# Reshaping a nanobody against a PASTA domain-containing protein

Target, a PASTA domain-containing protein: MPKLVGSNLQAAQDALQALTGNEVFLTTSHDAKGAGRQQVLDRSWKVCSQNIPAGSKIDASSSIDFGTVKLEEACP

Starting nanobody, numbered sequentially rather than by an antibody scheme: QLQLVESGGGLVQAGGSLRLSCTASGSIYKMGWFRQGPGKEREFVAVIYVGDGRTYYVDSVKGRFTISRDNAKNTLYLQMNSLKSEDTAVYYCAAKSPYYRSKVYWGKGTRVTVSS

Backbone model:
Amino acid sequence: MPKLVGSNLQAAQDALQALTGNEVFLTTSHDAKGAGRQQVLDRSWKVCSQNIPAGSKIDASSSIDFGTVKLEEACP
Amino acid sequence: QLQLVESGGGLVQAGGSLRLSCTASGSIYKMGWFRQGPGKEREFVAVIYVGDGRTYYVDSVKGRFTISRDNAKNTLYLQMNSLKSEDTAVYYCAAKSPYYRSKVYWGKGTRVTVSS
């Protein structure tokens, strides 16, 4: 699992799929501020957290979730 | 939002065949099948990419299961041959839309039971 915290959400998802050969299906995101905002335009969001630590093994059954905020916002 | 409707589950004897279907209501960039057996966690079965038709399978189903898609009908299929009792599970259709790449859309599942 790469370290993706600090990247915009689009770049994070692209890097993950490039590393895994596009085999990881279960990738999700949430509003790290808890306001339930949806990350539809992923390049407008930045990654604050990843539920699977960097260096951990991942496969096609892995469920990977990103906590995110808008680019101009501070991570909680 | 994207809706998924599965069908084709049922009871089948070991060595038999079954075909699952899943119809999507919107634009898709990849679709797949997952399954959850009794007392087990949900596991990956197969995925197909809409653009280039690439497919991937979990090793335990390679050579027995075939994922395919009818683009005109926006329908995903899973052809299951040489079924074993270990294939008994609820099979879920899953999809990702090109418009919300960090969301997974799930069907409600279709039950497959393989009897000995």

Every structure and every effect on binding described here comes from computation, not experiment.

## Round 1: M31W

Binder Met31, at the end of the first binding loop (CDR1), only grazes target Phe25 and is replaced by tryptophan. The prediction for M31W is that binding stays about where it was, so methionine remains.

Tryptophan also just grazes Phe25, suggesting that its extra bulk adds little useful packing. Elsewhere, binder Arg54 and Ser102 gain hydrogen bonds to target Gly21 and Gln13, respectively, without evident benefit.

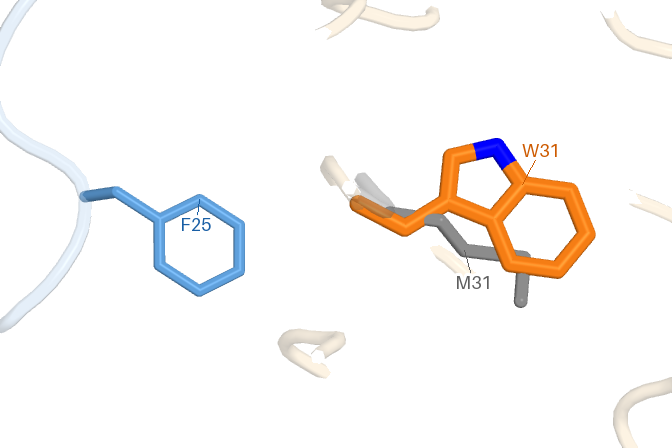
M31W beside target Phe25, with the old side chain in gray, the new one in orange and the target in blue. These views use one predicted model apiece and draw its polar contacts as dashes; a bond that most other predictions lack is treated as absent in the text.

## Round 2: I48S and Y49T

Both replacements fall in the binder's CDR2. Ile48 has no consistent target contact, while Tyr49 rests against target Asn22 and hydrogen-bonds to its backbone. For this variant, the interface is predicted to bind far better, and it becomes the working design.

Ser48 likewise has no lasting contact, and Thr49 keeps only the packing. However, binder Lys30 and Asp52 now hydrogen-bond to Asn22, and binder Tyr56 to the backbone of target Gly21, although binder Phe44 loses its bond to target Ser61. Smaller side chains may let this target loop settle closer, but neither replacement can be credited alone.

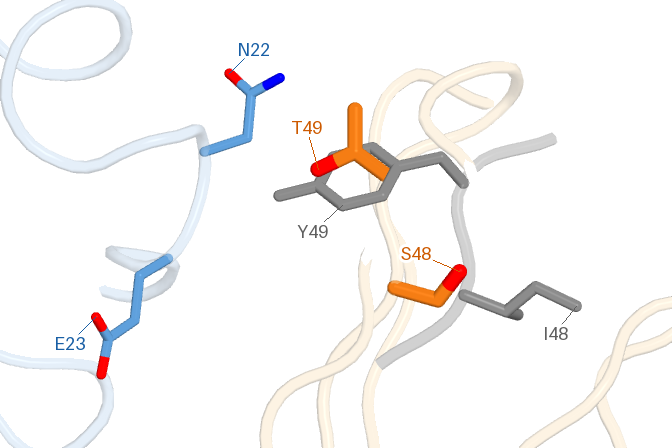
I48S and Y49T, shown with target Asn22 and Glu23.

## Round 3: Y100G

In CDR3, binder Tyr100 lies across target Gln38, Gln39 and Val40 and hydrogen-bonds to the Gln39 backbone. If Y100G is tested, it is expected to come out far behind the working design.

Glycine merely brushes target Val40 and Asp42, and the hydrogen bonds of binder Arg101 and Ser102 rearrange. Removing the ring probably sacrifices a broad packing surface and may loosen the loop. Tyrosine stays.

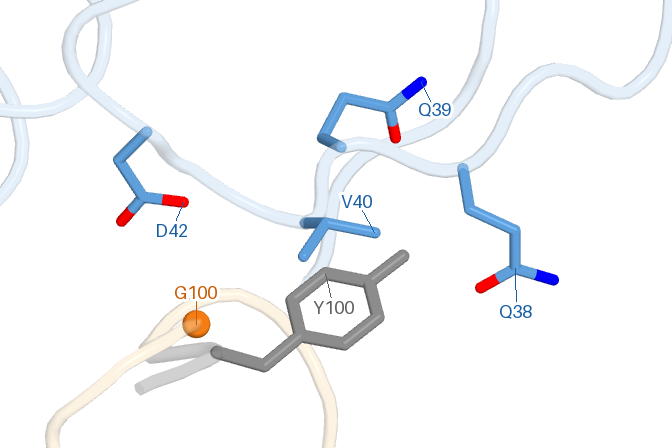
Y100G with target Gln38, Gln39, Val40 and Asp42.

## Round 4: T49Q

Binder Thr49, which sits against target Asn22, becomes the longer glutamine. The T49Q variant is predicted to bind less tightly than the working design and is set aside.

Glutamine still touches Asn22, and binder Lys30 gains a hydrogen bond to the backbone of target Val24, but binder Asp52 loses its bond to Asn22. Extra length at position 49 may interfere with that neighboring interaction.

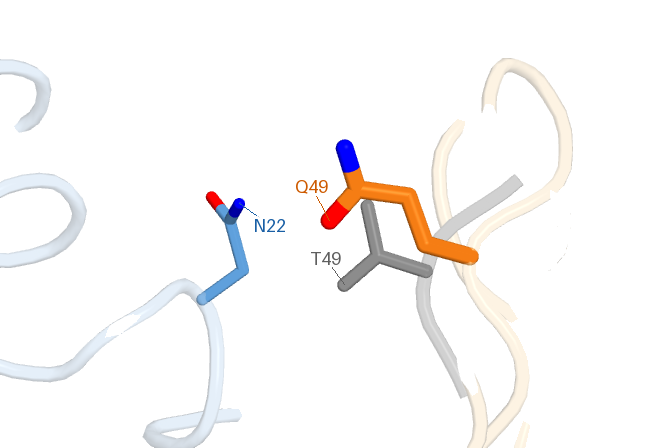
T49Q next to target Asn22.

## Round 5: K103N

Binder Lys103 in CDR3 makes only glancing contact with target Thr27 and is changed to asparagine. Set against the working design, K103N is predicted to underperform, so lysine is kept.

Asparagine's contact is equally faint. Binder Lys30 gains contacts with target Asn22 and Val24, while binder Tyr100 loses its hydrogen bond to target Gln39. The cost may therefore be indirect, arising from how CDR3 is held.

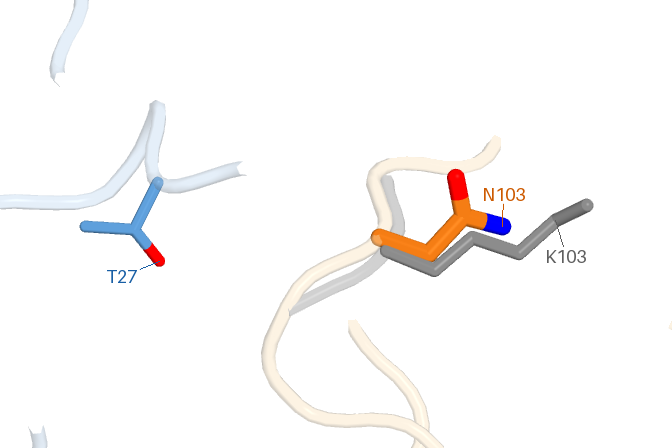
K103N near target Thr27.

## Round 6: T49H

Histidine now replaces binder Thr49, the small side chain against target Asn22. Evaluated computationally, T49H hurts binding and is not carried forward.

The ring hardly meets Asn22, and binder Lys30 and Asp52 both lose their hydrogen bonds to that residue. A new salt bridge from binder Arg101 to target Asp42 apparently cannot compensate. As with glutamine, a larger side chain seems to disturb the polar network.

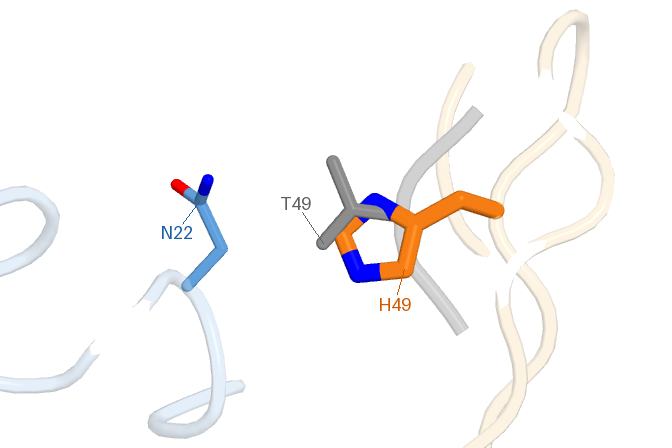
T49H next to target Asn22.

## Round 7: Y56K and Y99W

Binder Tyr56, at the far end of CDR2, hydrogen-bonds to the backbone of target Gly21 and leans on Glu23. Binder Tyr99 in CDR3 only skims target Val40. With Y56K and Y99W together, predicted binding goes down sharply, and neither is kept.

Lys56 still meets Glu23 but lacks the Gly21 bond, and Trp99 remains peripheral. Binder Thr49 and Asp52 also lose interactions with target Asn22. Disruption along this target loop is a plausible cause, though the two replacements cannot be separated.

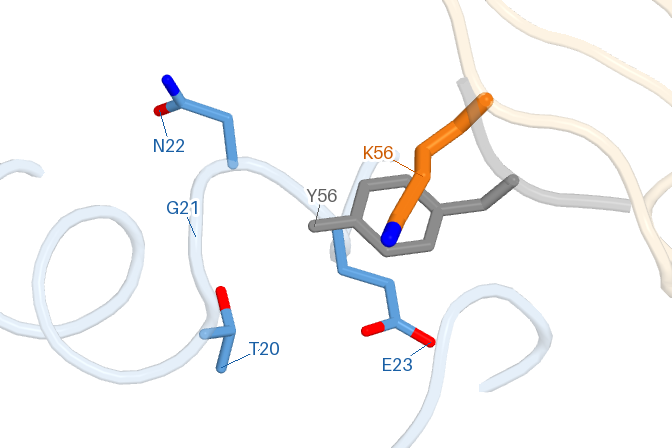
Y56K with target Thr20, Gly21, Asn22 and Glu23.

## Round 8: A94W

Binder Ala94, at the base of CDR3, nestles against target Phe25 and is replaced by tryptophan. For the A94W variant, the modelled interface binds far worse, so alanine stays.

No reliable bound arrangement emerges, which leaves the new contacts unknown. A reasonable inference is that a methyl group leaves room for Phe25, whereas a double ring competes for its space.

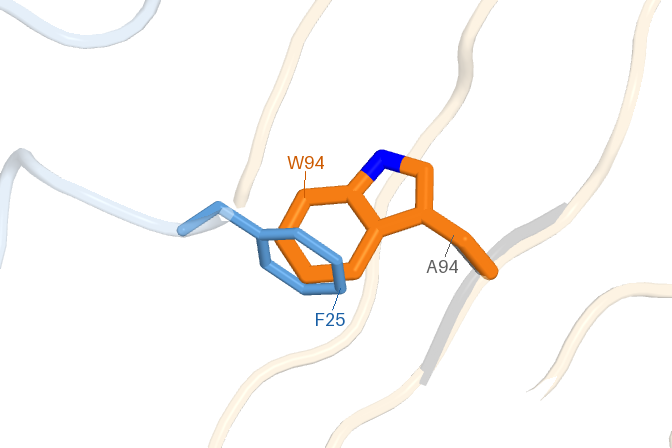
A94W laid onto the earlier design's pose, with target Phe25.

## Round 9: T49Q and Y56L

Binder Thr49 touches target Asn22, while binder Tyr56 engages target Gly21 and Glu23. If T49Q and Y56L are tested together, they are expected to finish behind the working design, which is retained.

Gln49 hydrogen-bonds to the Asn22 backbone, and Leu56 keeps the Glu23 contact but has no hydroxyl for Gly21. Binder Asp52 again loses its bond to Asn22. Since T49Q is unfavorable alone, leucine's own contribution is uncertain.

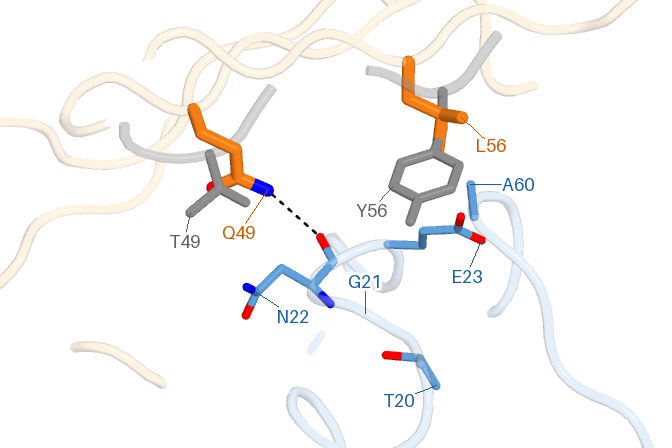
T49Q and Y56L with target Thr20, Gly21, Asn22, Glu23 and Ala60.

## Round 10: K96E

Binder Lys96 in CDR3 lies along target Phe25 and hydrogen-bonds to the backbones of Phe25 and Thr27, as well as the Thr27 side chain. The charge-reversed K96E variant is predicted to bind far less tightly than the working design and is dropped.

The variant cannot be placed on the target with confidence. Chemistry suggests a reason: lysine can donate hydrogen bonds to backbone carbonyls, whereas the shorter, negative glutamate would tend to repel them.

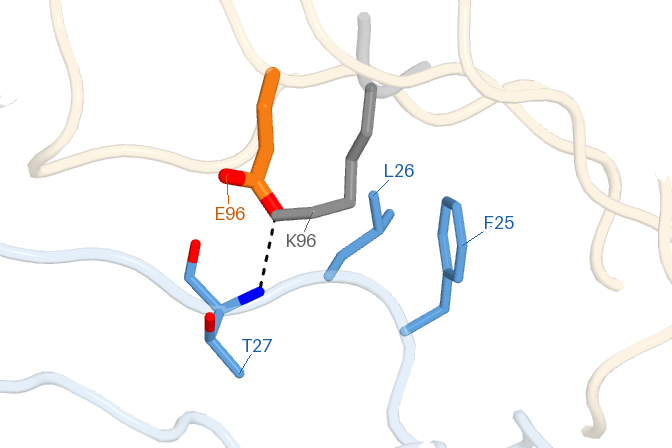
K96E with target Phe25, Leu26 and Thr27.

## Round 11: V47I

Binder Val47, just before CDR2, presses against target Phe25, and isoleucine lengthens it by one carbon. In predicted standing, V47I roughly matches the working design, so valine stays.

Isoleucine preserves the Phe25 contact. Binder Lys30 and Arg54 gain interactions with the same target loop, while binder Val104 loses touch with Phe25. The site seems to tolerate a slightly larger hydrophobic group without profiting from it.

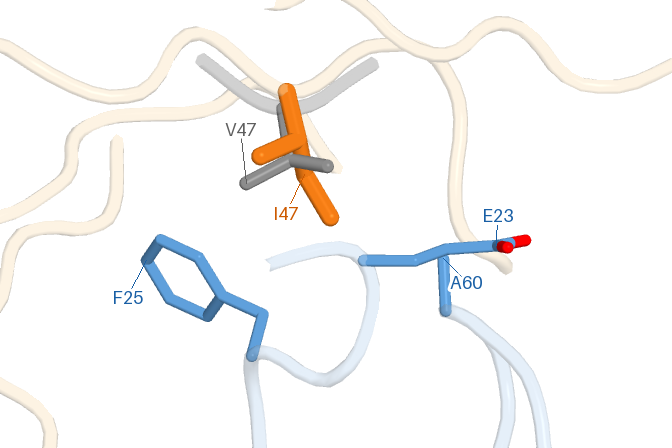
V47I with target Glu23, Phe25 and Ala60.

## Round 12: D52S

Binder Asp52 in CDR2 hydrogen-bonds to target Asn22 and is shortened to serine. When binding is computed, D52S hurts it greatly, and aspartate is retained.

Serine finds no stable partner on the target, and binder Thr49 loses its packing against Asn22. Binder Tyr29 and Lys30 form new hydrogen bonds to Asn22, but these appear to be poor substitutes. Aspartate's reach and strong acceptor oxygens probably help hold that residue in place.

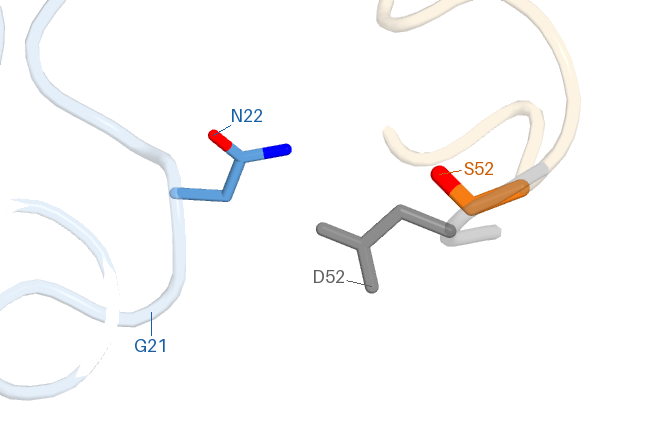
D52S near target Gly21 and Asn22.

## Round 13: R101N

Binder Arg101 in CDR3 forms a salt bridge with Asp14 on a target helix. With the replacement R101N, predicted binding goes down steeply, so arginine stays.

The salt bridge disappears. The Asn101 backbone hydrogen-bonds to target Gln13, while binder Ser102 gives up its own bond to that residue. Short, neutral asparagine probably lacks both the reach and the charge that suit Asp14.

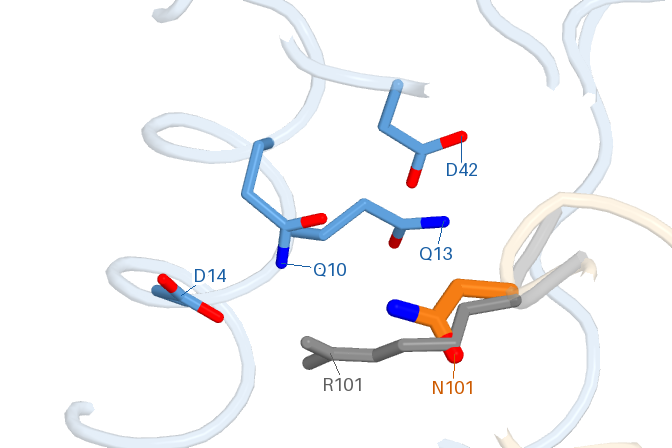
R101N with target Gln10, Gln13, Asp14 and Asp42.

## Round 14: Y100V

Binder Tyr100, which covers target Gln38 through Val40 and bonds to the Gln39 backbone, is now changed to valine. For the Y100V variant, the interface is predicted to bind far worse, and the replacement is discarded.

Valine retains only the Val40 contact, and binder Ser102 loses its hydrogen bond to target Gln13. Together with glycine, this suggests that the site needs tyrosine's breadth, which a small hydrophobic group cannot supply.

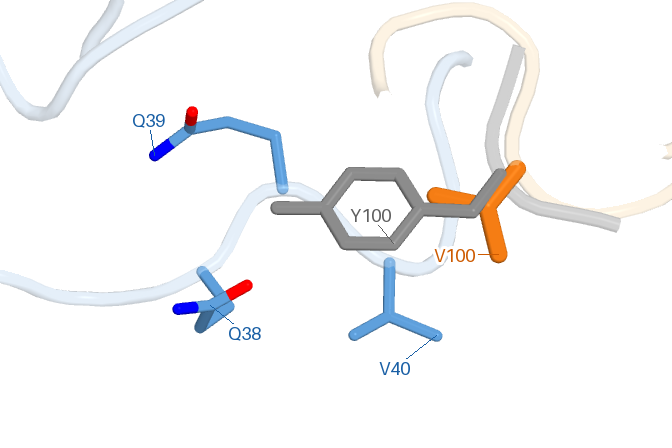
Y100V with target Gln38, Gln39 and Val40.

## Round 15: M31Q

Binder Met31, in marginal contact with target Phe25, becomes glutamine, which is similar in size but polar. If M31Q is tested, it is expected to come out ahead of the working design, and it is carried forward alongside I48S and Y49T.

Gln31 is just as marginal at Phe25, so its own contacts do not explain the gain. Neighboring binder Lys30 now rests against Gln17 on the target helix, while binder Val104 leaves Phe25. A subtle repositioning of CDR1 may be responsible.

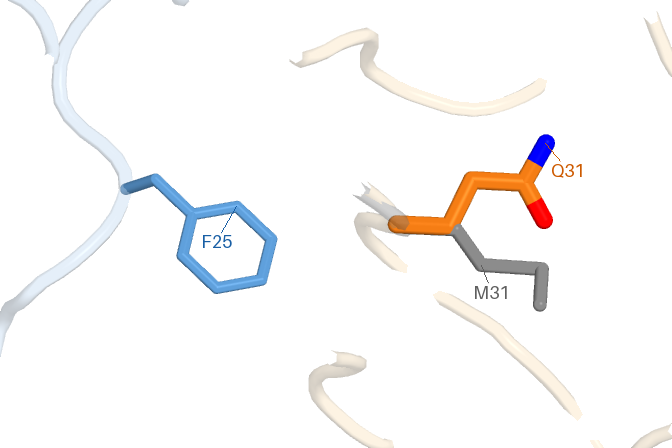
M31Q beside target Phe25.

## Round 16: R54Y

Binder Arg54 in CDR2 lies against target Gly21 and is replaced by tyrosine. The R54Y variant is predicted to bind much less tightly than the working design, so arginine remains.

Tyr54 meets target Asn22 instead. Binder Thr49 loses its packing there, and binder Lys30 lets go of target Gln17. The ring may intrude on the arrangement around Asn22, at a cost that new contacts with target Ala60 and Phe25 do not repay.

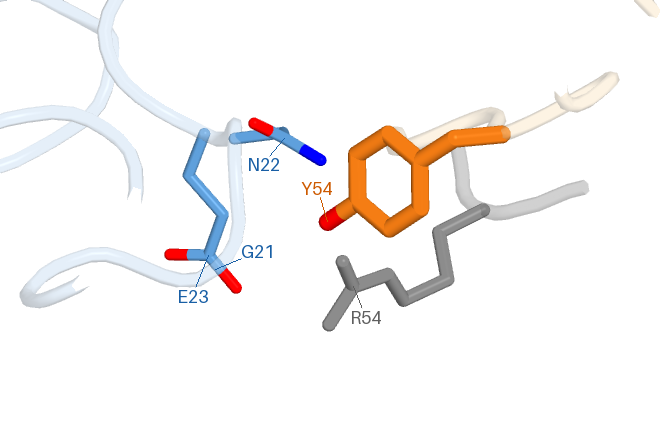
R54Y with target Gly21, Asn22 and Glu23.

## Round 17: T49L

Binder Thr49, still against target Asn22, is exchanged for the larger, nonpolar leucine. Compared with the working design, T49L is predicted to underperform by a wide margin and is not adopted.

Leucine touches Asn22, as binder Lys30 now does, but binder Asp52 loses both its packing and its hydrogen bond there. Tyrosine, glutamine, histidine and leucine at position 49 all coincide with the absence of that bond, suggesting that size is their shared problem.

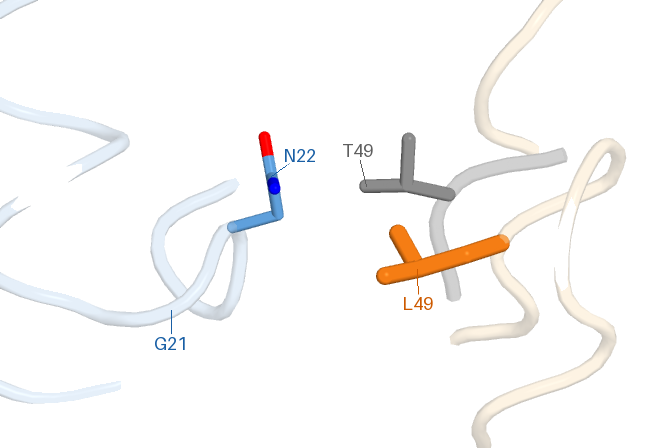
T49L near target Gly21 and Asn22.

## Round 18: Y56V and V104Y

Binder Tyr56 rests on target Gly21 and Glu23 and bonds to the Gly21 backbone, while binder Val104 in CDR3 touches target Leu26. Evaluated together, Y56V and V104Y hurt predicted binding badly, and neither is kept.

Tyr104 spreads across target Phe25 through Thr28, but Val56 retains only Glu23. Binder Lys30, Asp52 and Ser102 also lose contacts. The cause could be the missing tyrosine at 56, crowding at 104, or both.

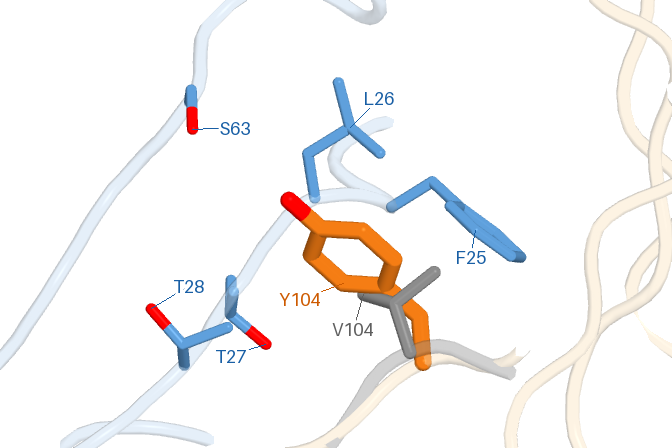
V104Y with target Phe25, Leu26, Thr27, Thr28 and Ser63.

## The final design and what the target favors

The best design overall carries M31Q, I48S and Y49T. Its interface is modelled with confidence, and it is predicted to bind far better than the starting nanobody.

Final sequence: QLQLVESGGGLVQAGGSLRLSCTASGSIYKQGWFRQGPGKEREFVAVSTVGDGRTYYVDSVKGRFTISRDNAKNTLYLQMNSLKSEDTAVYYCAAKSPYYRSKVYWGKGTRVTVSS

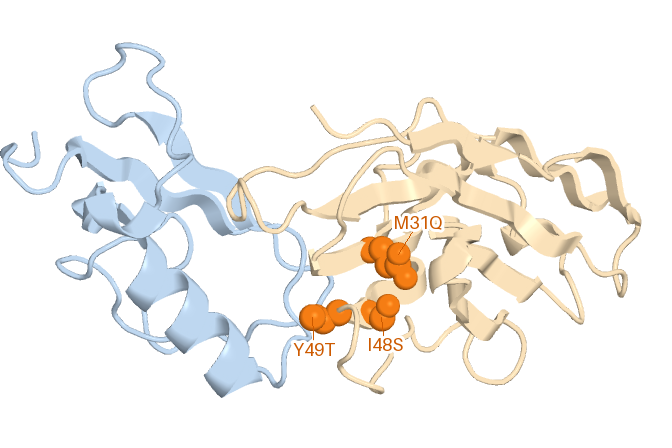
The whole final complex, with the target in pale blue, the binder in pale orange and the side chains that differ from the start as orange spheres.

The predictions favor a hydrophobic cradle for target Phe25 and Leu26, built from binder Phe34, Val47, Ala94, Val104 and Trp106. Position 47 accepts valine or isoleucine, whereas position 94 appears to need a small side chain. In CDR3, they favor a long hydrogen-bond donor, Lys96, for target Phe25 and Thr27; a broad aromatic, Tyr100, for target Gln38 through Val40; and a positive charge, Arg101, for target Asp14.

Around target Gly21 through Glu23, the favored binder has a compact Thr49, introduced together with Ser48, an acceptor in Asp52, and Arg54 against Gly21. Tyr56 also seems worth keeping, although it is never changed alone. At the binder's margins, Gln31 and Lys103 are preferred, probably for indirect reasons.

The predictions argue against adding bulk at binder positions 49 and 94, shrinking Tyr100, or giving up the charged side chains at 52, 54, 96 and 101. Above all, they favor side chains that leave their neighbors' hydrogen bonds to the target intact.